# Designing an antibody Fv against a UspA domain-containing protein

The target is a UspA domain-containing protein from *Liquorilactobacillus vini*.

Target sequence: MMKENQPPQLLVCLSNSASNRQTLRLAADLAAGRQAKLSGIYISQSSTLVNDPGLLANFRLAEDLGMKITILYGTDRVHLLSEYAKQKKITTLIYERGYLKG

Starting Fv, with each chain numbered sequentially: VH: EVQLVQSGAEVKKPGESLKISCKASGYISDYNLIGWVRQMPGKGLEWMGIIDLGDSDTRYSPSFQGQVTISADKSISTAYLQWSSLKASDTAMYYCARVKIEGNAFEYWGQGTLVTVSS VL: DIQMTQSPSSLSASVGDRVTITCQASQDIINLLNWYQQKPGKAPKLLIYDVDDLETGVPSRFSGSGSGTDFTLTISSLQPEDIATYYCQQFDSNIRYTFGQGTKVEIK

The predicted pose of the binder on its target:
Amino acid sequence: MMKENQPPQLLVCLSNSASNRQTLRLAADLAAGRQAKLSGIYISQSSTLVNDPGLLANFRLAEDLGMKITILYGTDRVHLLSEYAKQKKITTLIYERGYLKG
Amino acid sequence: EVQLVQSGAEVKKPGESLKISCKASGYISDYNLIGWVRQMPGKGLEWMGIIDLGDSDTRYSPSFQGQVTISADKSISTAYLQWSSLKASDTAMYYCARVKIEGNAFEYWGQGTLVTVSS
Amino acid sequence: DIQMTQSPSSLSASVGDRVTITCQASQDIINLLNWYQQKPGKAPKLLIYDVDDLETGVPSRFSGSGSGTDFTLTISSLQPEDIATYYCQQFDSNIRYTFGQGTKVEIK
């Protein structure tokens, strides 16, 4: 099957912060306005298990907004995100201020 | 395509050590996680742990932490599962499987290594 | 700490029947749930990932659905080659995998 044109591919980064909820809603509005595909990504950097209600709430919101979520594991967040975005041909990366710095 | 080839069946006695292998071939991604799954005779599937073949970063199931060692040799795309002192209760089929990014599902499975531990 | 409980533990159905297998999580989970088929003496085979996405080469009679704590695998028209044990498997944000106990499907 040949694909002629694919819609823009928006990727939003998930975190456990309360401000992530605003980022998720903004990403959904942007995707709807552009008729874009929207997905979410979470990069787990710690081997220490954390039961984090804030993170779960943000995952739930992302799913309620129609996102499929990818979870990657590794210590180099920027590298993993860059490689994933290349592989999936992401056209727009959406993240909250400070996400890439920790 | 992706293939996972495991080392052959083992018959061992309690107290002996063992290292079994899982060689991955045909993969094309830098994100390369191999999981280990135990299946005791007549029982279901149990996740033991995963390892990133790229940097040997390893995550264990709480049930298997301290019971086995998972390791890798990046140069030959091989993951290992190792016991320092086998028990009769380690008798099982052991599978390796490669993780696909989507769903973090186990997409490709090795053929299994049967480990039998008896006096 | 998440447990996945499948229902039923076993079932017997006729060729052509609609078969439904459920998988229940002990608490809300994100929708990273996968389904596997394991025939006797064989390694498991991935059927469905991300709740409802079919793996390449899997017949369209297989489908998945659900969210939260309740997930379902459906075989719309059971075939003889579908005799197997089926497992659900959850993956969580702490990089942990949990399998259900399995559902054995037989032809009567």
């Amino acid at each position: 099957m040949m694909k002629e044109n694919q819609p823009p591919q928006l990727l939003v980064c998930l975190s456990n912060s309360a401000s992530n909820r605003q980022t998720l809603r903004l990403a959904a509005d942007l995707a709807a306005g552009r008729q874009a595909k929207l997905s979410g990504i979470y990069i787990s950097q710690s081997s220490t298990l954390v039961n984090d209600p804030g993170l779960l709430a943000n995952f739930r919101l992302a799913e309620d907004l129609g996102m499929k979520i990818t979870i990657l594991y590794g210590t180099d967040r920027v590298h993993l995100l860059s490689e994933y975005a290349k592989q999936k041909k992401i056209t727009t990366l959406i993240y909250e201020r400070g996400y890439l710095k920790g | 395509e992706v293939q996972l080839v495991q080392s052959g069946a083992e018959v061992k006695k309690p107290g002996e050590s063992l290292k079994i292998s899982c060689k991955a071939s045909g993969y094309i991604s830098d994100y390369n996680l191999i999981g280990w799954v135990r299946q005791m005779p007549g029982k279901g599937l149990e996740w033991m742990g995963i390892i990133d073949l790229g940097d040997s970063d390893t995550r264990y199931s709480p049930s298997f932490q301290g019971q086995v060692t998972i390791s890798a040799d990046k140069s030959i795309s091989t993951a290992y599962l190792q016991w320092s002192s086998l028990k009769a209760s380690d008798t099982a089929m052991y599978y390796c499987a490669r993780v696909k990014i989507e769903g973090n599902a186990f997409e490709y499975w090795g053929q299994g290594t049967l480990v039998t531990v008896s006096s | 700490d998440i447990q996945m409980t499948q229902s039923p533990s076993s079932l017997s159905a006729s060729v052509g029947d609609r078969v439904t297998i459920t998988c229940q999580a002990s608490q809300d989970i994100i929708n990273l749930l996968n389904w596997y088929q394991q025939k006797p003496g064989k390694a498991p085979k991935l059927l469905i990932y991300d709740v409802d996405d079919l793996e390449t080469g899997v017949p369209s009679r297989f489908s998945g659905s659900g969210s939260g704590t309740d997930f379902t695998l459906t075989i719309s028209s059971l075939q003889p080659e579908d005799i197997a044990t089926y497992y659900c498997q959850q993956f969580d944000s702490n990089i942990r995998y949990t399998f259900g106990q399995g559902t054995k499907v037989e032809i009567k």

All structures and changes in binding described here are computer predictions, not laboratory measurements.

## Step 1

Would you expect heavy L33F + light S93Q to help this binder engage the target?

Yes, they are predicted to help. In CDR-H1, heavy Leu33 makes no lasting contact, whereas the larger phenylalanine reaches the ring of target Tyr73. In CDR-L3, light Gln93 keeps serine's packing against target Tyr42 and Phe59 and adds a hydrogen bond to the Val50 backbone, although light Ile95 loses target Ser44. Either longer side chain could explain the gain. This design becomes the template, the running best on which the next mutations are made.

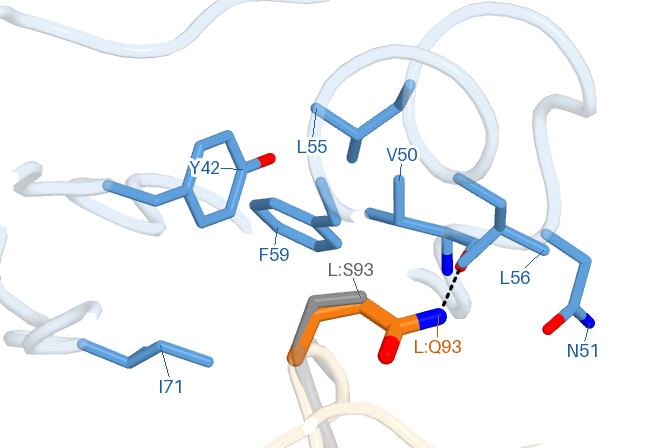
Light S93Q near target Tyr42, Val50 and Phe59, with the old side chain gray, the new one orange and target residues blue. Throughout, dashed lines are the polar contacts of just the one model drawn; the text follows the consensus of the predictions, so the two can differ.

## Step 2

What consequence do you predict for target engagement from light D53Q?

Probably weaker engagement. Light Asp53, in CDR-L2, forms a salt bridge with target Lys68, while neutral glutamine finds no stable partner. Light Gln93 also loses its hydrogen bond to target Val50. The small packing gains elsewhere apparently cannot make up for these losses, and the template stays.

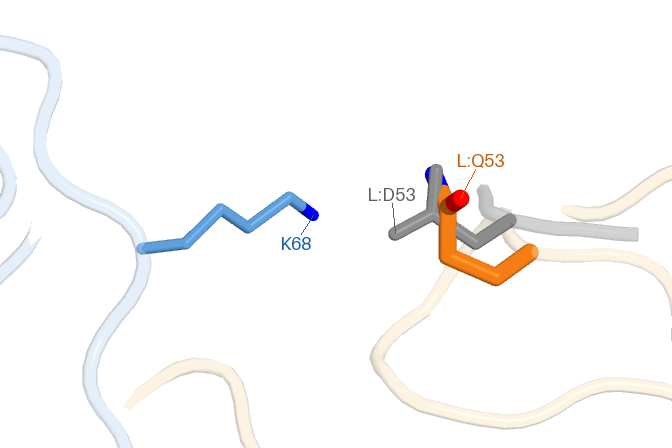
Light D53Q beside target Lys68.

## Step 3

Suppose we introduce heavy D52N + light I95P. What happens to binding?

Predicted binding increases. Heavy position 52, in CDR-H2, has no consistent contact with either side chain. Light Pro95 packs against target Tyr73, as isoleucine did, but its CDR-L3 neighbors rearrange. The light Asp92 backbone gains a hydrogen bond to target Tyr73, and light Gln93 gains packing on target Leu55 and Ile71, while contacts with Val50 are lost.

Proline may hold the loop in a useful shape, though removing the heavy-chain charge could also contribute. Both mutations enter the template.

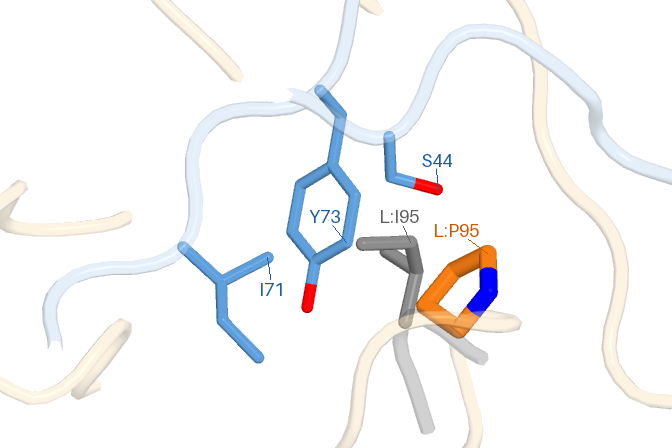
Light I95P with target Ser44, Ile71 and Tyr73.

## Step 4

Should heavy I50E + heavy R59Y help the binder engage the target?

No, they are expected to hinder it. In CDR-H2, heavy Ile50 packs on target Tyr73, and glutamate gives up that hydrophobic contact. Heavy Tyr59 keeps arginine's packing on target Ser47 but not its hydrogen bond to the Ser46 backbone. Two CDR-L3 hydrogen bonds also disappear. Either mutation could be responsible, and neither is kept.

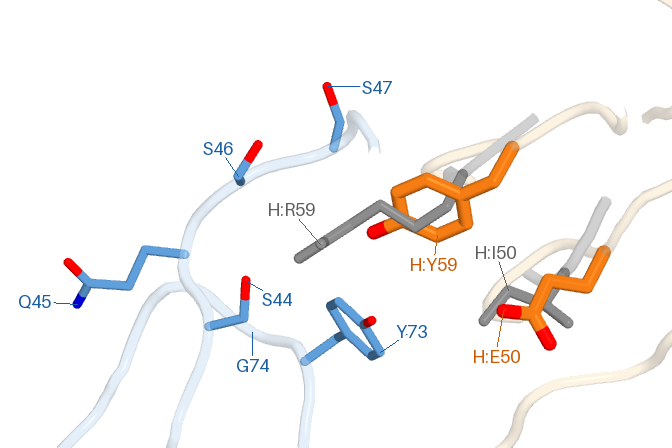
Heavy I50E + heavy R59Y near target Ser46, Ser47 and Tyr73.

## Step 5

How do you predict heavy D30R will affect engagement?

Probably little change. Heavy Asp30, in CDR-H1, only grazes target His79. Arginine could in principle pair with target Glu83, but it merely brushes that residue and His79. The position seems too peripheral for a charge reversal to matter, so the template keeps aspartate.

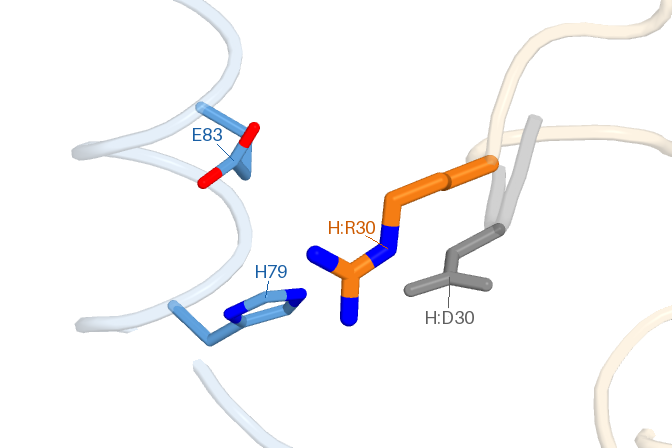
Heavy D30R near target His79 and Glu83.

## Step 6

What happens to binding if we introduce heavy E102K + light Q93V?

Predicted binding decreases sharply. Heavy Glu102, in CDR-H3, forms a salt bridge with target Lys88, and lysine puts a like charge against it instead. Light Val93 still packs on target Tyr42, Leu55 and Ile71 and adds Phe59, but glutamine's backbone hydrogen bond to Ser44 is gone. Charge repulsion is a plausible main cause, although it is not tested alone. The template is unchanged.

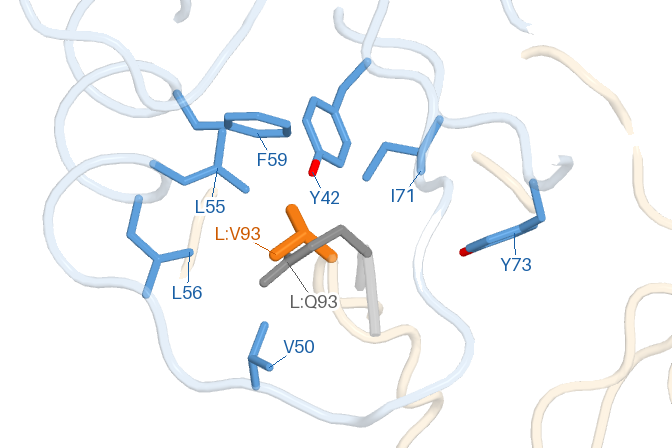
Light Q93V among target Tyr42, Leu55, Phe59 and Ile71.

## Step 7

Would you expect light D52G to improve engagement?

No, modelled engagement seems unaffected. Light Asp52, in CDR-L2, pairs with target Lys68, and glycine removes that salt bridge. Light Asp50 and Asp53 remain nearby and may be enough to satisfy the lysine. Compared with step 2, this shows that two salt bridges to one residue need not be equally valuable. The template keeps Asp52.

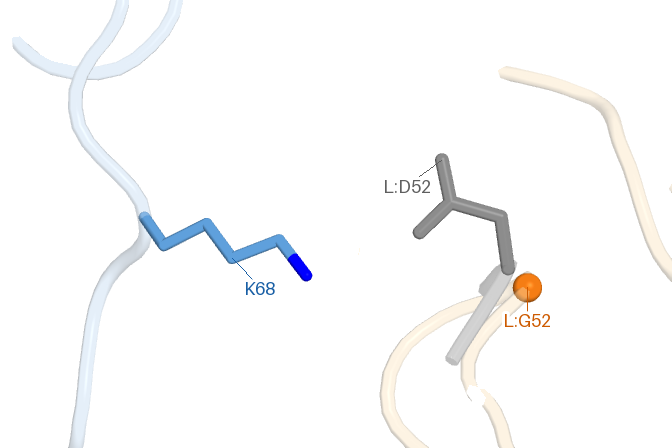
Light D52G beside target Lys68.

## Step 8

What do you predict for engagement after heavy Y31D + light P95N?

Probably much weaker engagement, and the model finds no reliable bound arrangement. In the template, heavy Tyr31 of CDR-H1 lies against target Leu72, Tyr73 and Leu80 and hydrogen-bonds to the Tyr73 backbone. Light Pro95 also packs on target Tyr73. Small polar replacements would suit these largely hydrophobic surfaces poorly, but their actual contacts cannot be read. Both are discarded.

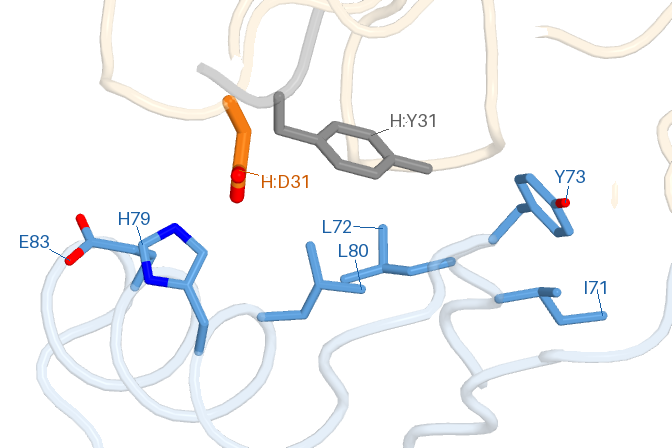
Heavy Y31D with target Leu72, Tyr73 and Leu80.

## Step 9

Suppose we introduce light R96A + light Y97A. How does binding respond?

Predicted binding decreases. Light Ala96 still touches target Leu49, as arginine did, and light Ala97 loses only tyrosine's glancing contact with target Tyr73. More is lost earlier in the loop: light Asp92 and Gln93 give up their backbone hydrogen bonds to target Tyr73 and Ser44. One or both large side chains may therefore support the shape of CDR-L3. The template retains them.

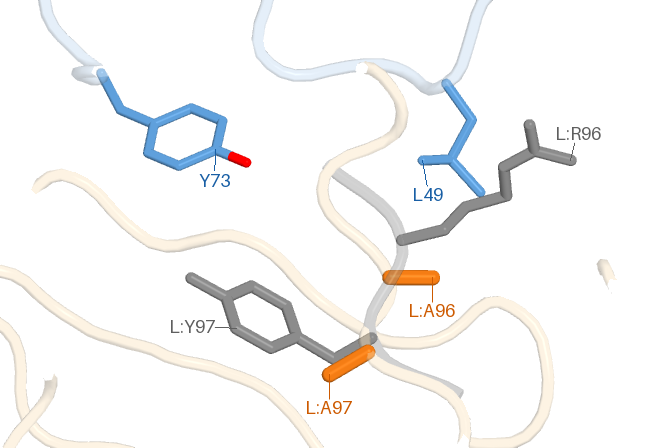
Light R96A + light Y97A near target Leu49 and Tyr73.

## Step 10

Would light L32A + light F91Y help this binder engage the target?

No, they should hinder it severely, with no trustworthy complex predicted. Light Leu32 in CDR-L1 and light Phe91 in CDR-L3 both pack on target Ile71. Alanine would shrink that hydrophobic cover, while tyrosine would bring a hydroxyl group toward it. Either could do harm, and the template stays.

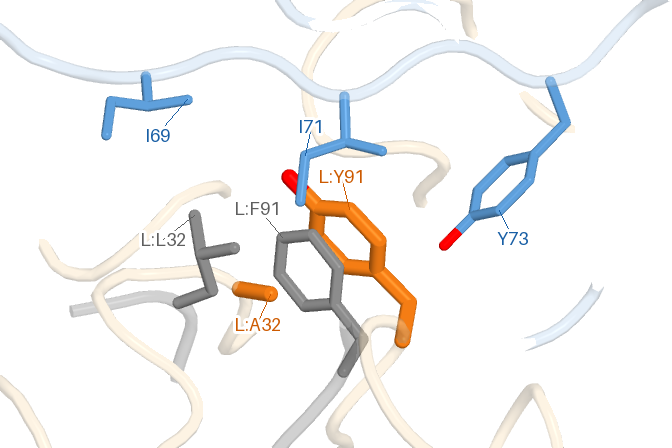
Light L32A + light F91Y near target Ile69, Ile71 and Tyr73.

## Step 11

What is the likely consequence of light N94S for engagement?

Probably weaker engagement. Light Asn94, in CDR-L3, packs on target Leu49 and hydrogen-bonds to the Val50 backbone. Serine only skims this target loop, and light Gln93 loses its contact with target Ile71. Serine is polar too, but seems too short to do the same job. Asparagine remains in the template.

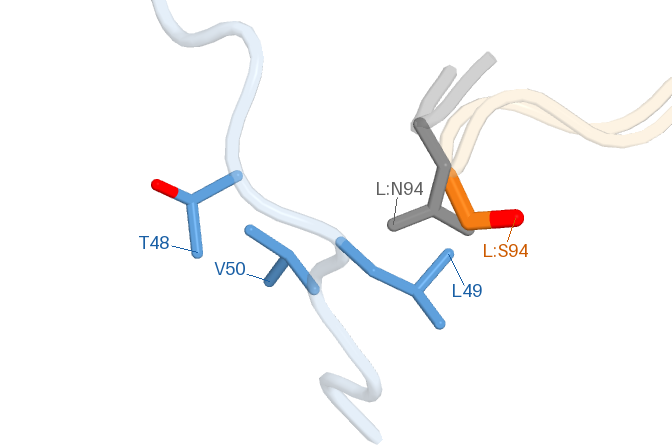
Light N94S beside target Thr48, Leu49 and Val50.

## Step 12

If we introduce light R96F, what happens to binding?

Predicted binding decreases. Light Arg96 packs on target Leu49, whereas phenylalanine rests on target Tyr73. Heavy Arg59 and light Phe91 also reach Tyr73, but heavy Ile50 leaves it. Heavy Tyr31 loses target Leu80, and light Asp28 loses a salt bridge to target Arg60. Another ring at this site appears to unsettle contacts across both chains, so the template keeps arginine.

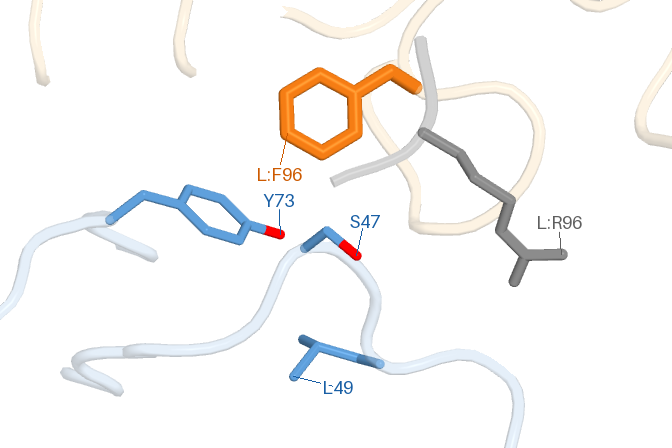
Light R96F with target Leu49 and Tyr73.

## Step 13

Do you expect heavy F33N + light D53S to help engagement?

No, they are predicted to hinder it. Heavy Asn33 still touches target Tyr73, though with less nonpolar surface than phenylalanine. Light Ser53 loses the salt bridge to target Lys68. Removing that charge is also unfavorable in step 2, so the decline cannot be pinned on the missing ring. Neither mutation is kept.

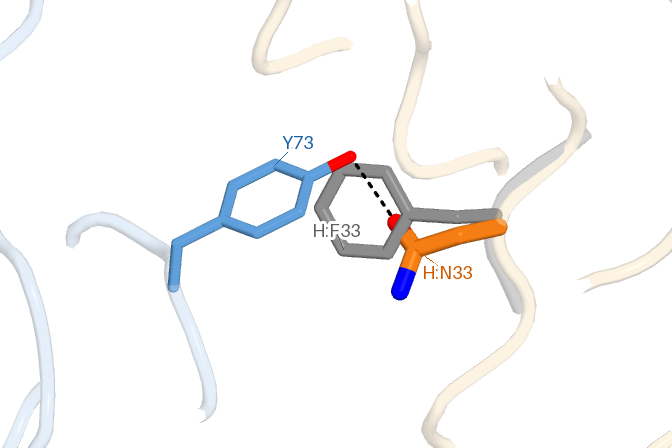
Heavy F33N against target Tyr73.

## Step 14

What consequence do you predict from light L32A + light P95R?

Probably much weaker engagement. Light Ala32 no longer reaches target Ile71. Light Arg95 still packs on target Tyr73 but lacks proline's rigidity. The binder shifts on the target: heavy Ser29 gains a hydrogen bond to target Glu83, while heavy Ile50 leaves Tyr73 and light Asn31 leaves Glu63.

Light L32A also appears in step 10, which casts suspicion on it, but it has a partner mutation each time. The template stands.

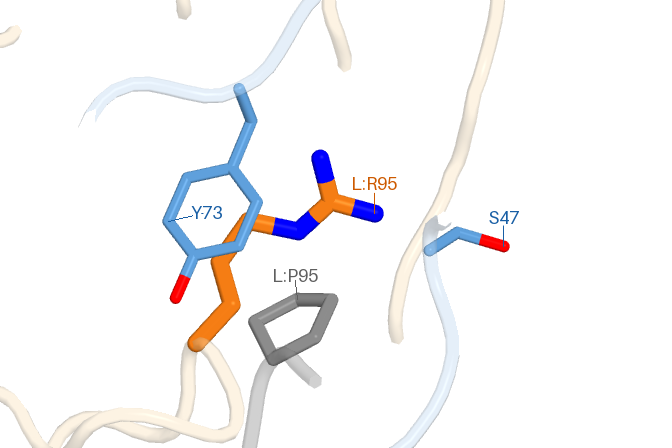
Light P95R near target Ser47 and Tyr73.

## Step 15

Suppose we introduce heavy E102P + light L32P. What happens to binding?

Predicted binding decreases steeply, and no dependable docked structure emerges. The mutations remove the acid that pairs with target Lys88 and the leucine that packs on target Ile71. Proline also restricts the backbone and could distort either loop, so its success at light 95 need not transfer. Both are dropped.

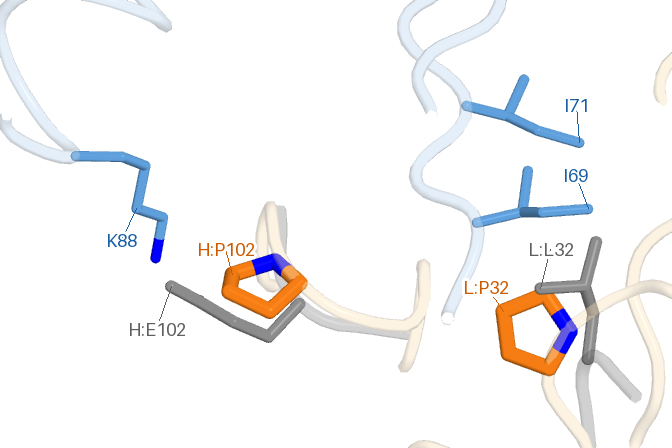
Heavy E102P + light L32P laid onto the template's pose, with target Ile69, Ile71 and Lys88.

## Step 16

Would you expect heavy D57I to help the binder engage the target?

No, it should hinder engagement in the model. Heavy Asp57, in CDR-H2, sits at the fringe of target Tyr73, Gly74 and Thr75, and isoleucine makes no lasting contact. Heavy Ile50 loses Tyr73, and hydrogen bonds from CDR-L3 to target Ser44 and Val50 vanish, although light Phe91 and Gln93 gain contacts with Tyr73. Aspartate's own faint contacts do not explain these changes. The template keeps it.

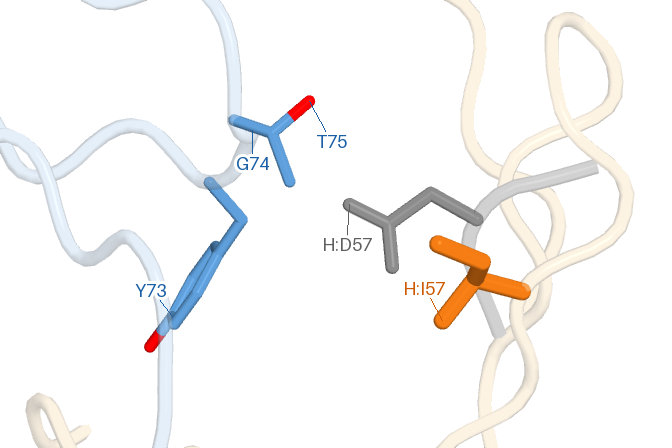
Heavy D57I near target Tyr73, Gly74 and Thr75.

## Step 17

How do you predict heavy Y31V + light Q93K will change engagement?

Probably weaker engagement. Heavy Val31 keeps target Leu72 and touches Glu83, but loses tyrosine's packing on Tyr73 and Leu80 and its hydrogen bond. Light Lys93 packs on target Tyr42, Val50, Leu55 and Phe59, but loses Ile71 and the bond to Ser44. Valine may be too small, or lysine's charge may suit its nonpolar surroundings poorly. The template is unchanged.

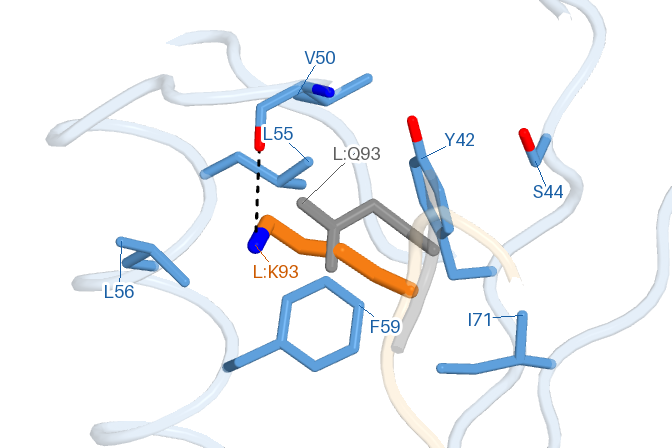
Light Q93K among target Tyr42, Val50, Leu55 and Phe59.

## Step 18

What happens to binding when we introduce light I30F?

Predicted binding increases. Light Ile30, in CDR-L1, packs on target Phe59 and Glu63. Phenylalanine keeps both and extends to Arg60 and Ile69, probably filling the space beside the target helix more fully. Heavy Arg59 and Glu102 gain hydrogen bonds to target Ser44 and Gln87. These gains apparently outweigh light Asn31 leaving target Glu63 and light Asp52 losing its salt bridge. This design becomes the template.

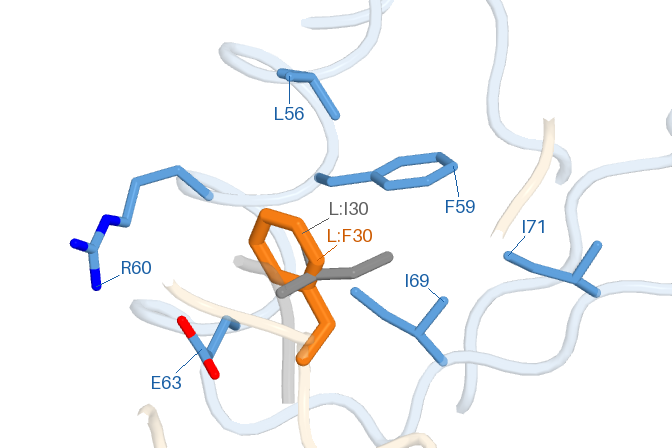
Light I30F with target Phe59, Arg60, Glu63 and Ile69.

## What this target wants from a binder

The best design comes from step 18 and carries heavy L33F + heavy D52N + light I30F + light S93Q + light I95P. It is predicted to bind far better than the starting Fv, with a confidently modelled interface.

Final sequence: VH: EVQLVQSGAEVKKPGESLKISCKASGYISDYNFIGWVRQMPGKGLEWMGIINLGDSDTRYSPSFQGQVTISADKSISTAYLQWSSLKASDTAMYYCARVKIEGNAFEYWGQGTLVTVSS VL: DIQMTQSPSSLSASVGDRVTITCQASQDIFNLLNWYQQKPGKAPKLLIYDVDDLETGVPSRFSGSGSGTDFTLTISSLQPEDIATYYCQQFDQNPRYTFGQGTKVEIK

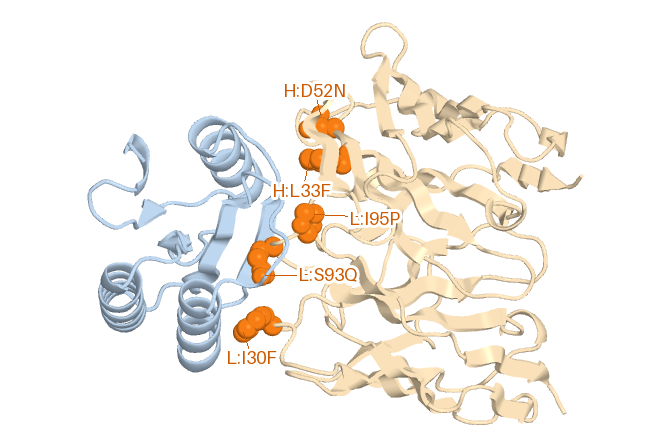
The final complex, with the target pale blue, the binder pale orange and side chains that differ from the start as orange spheres.

The predictions favor hydrophobic and aromatic cover over the target strand from Ile71 to Tyr73. Heavy Tyr31, Phe33 and Ile50 and light Pro95 surround target Tyr73, heavy Ile101 covers target Leu72 and Tyr84, and light Leu32 covers target Ile71. A large aromatic at light 30 suits the patch around target Phe59.

Around this core, they favor polar side chains with enough reach for the target's Ser44 to Asn51 stretch: light Gln93, light Asn94 and heavy Arg59. They also favor acids facing the target's basic residues, with heavy Glu102 at Lys88, light Asp28 at Arg60 and light Asp50 at Lys68. Light Asp53 is worth keeping, although its salt bridge is not evident in the final model. Heavy 30 and light 52 each tolerate the one substitution tried.

The predictions disfavor neutralizing light 53, shortening light 94, and putting phenylalanine at light 96 or isoleucine at heavy 57. Paired mutations also argue, less specifically, against shrinking heavy Tyr31 or light Leu32 and against replacing heavy Glu102 or light Pro95.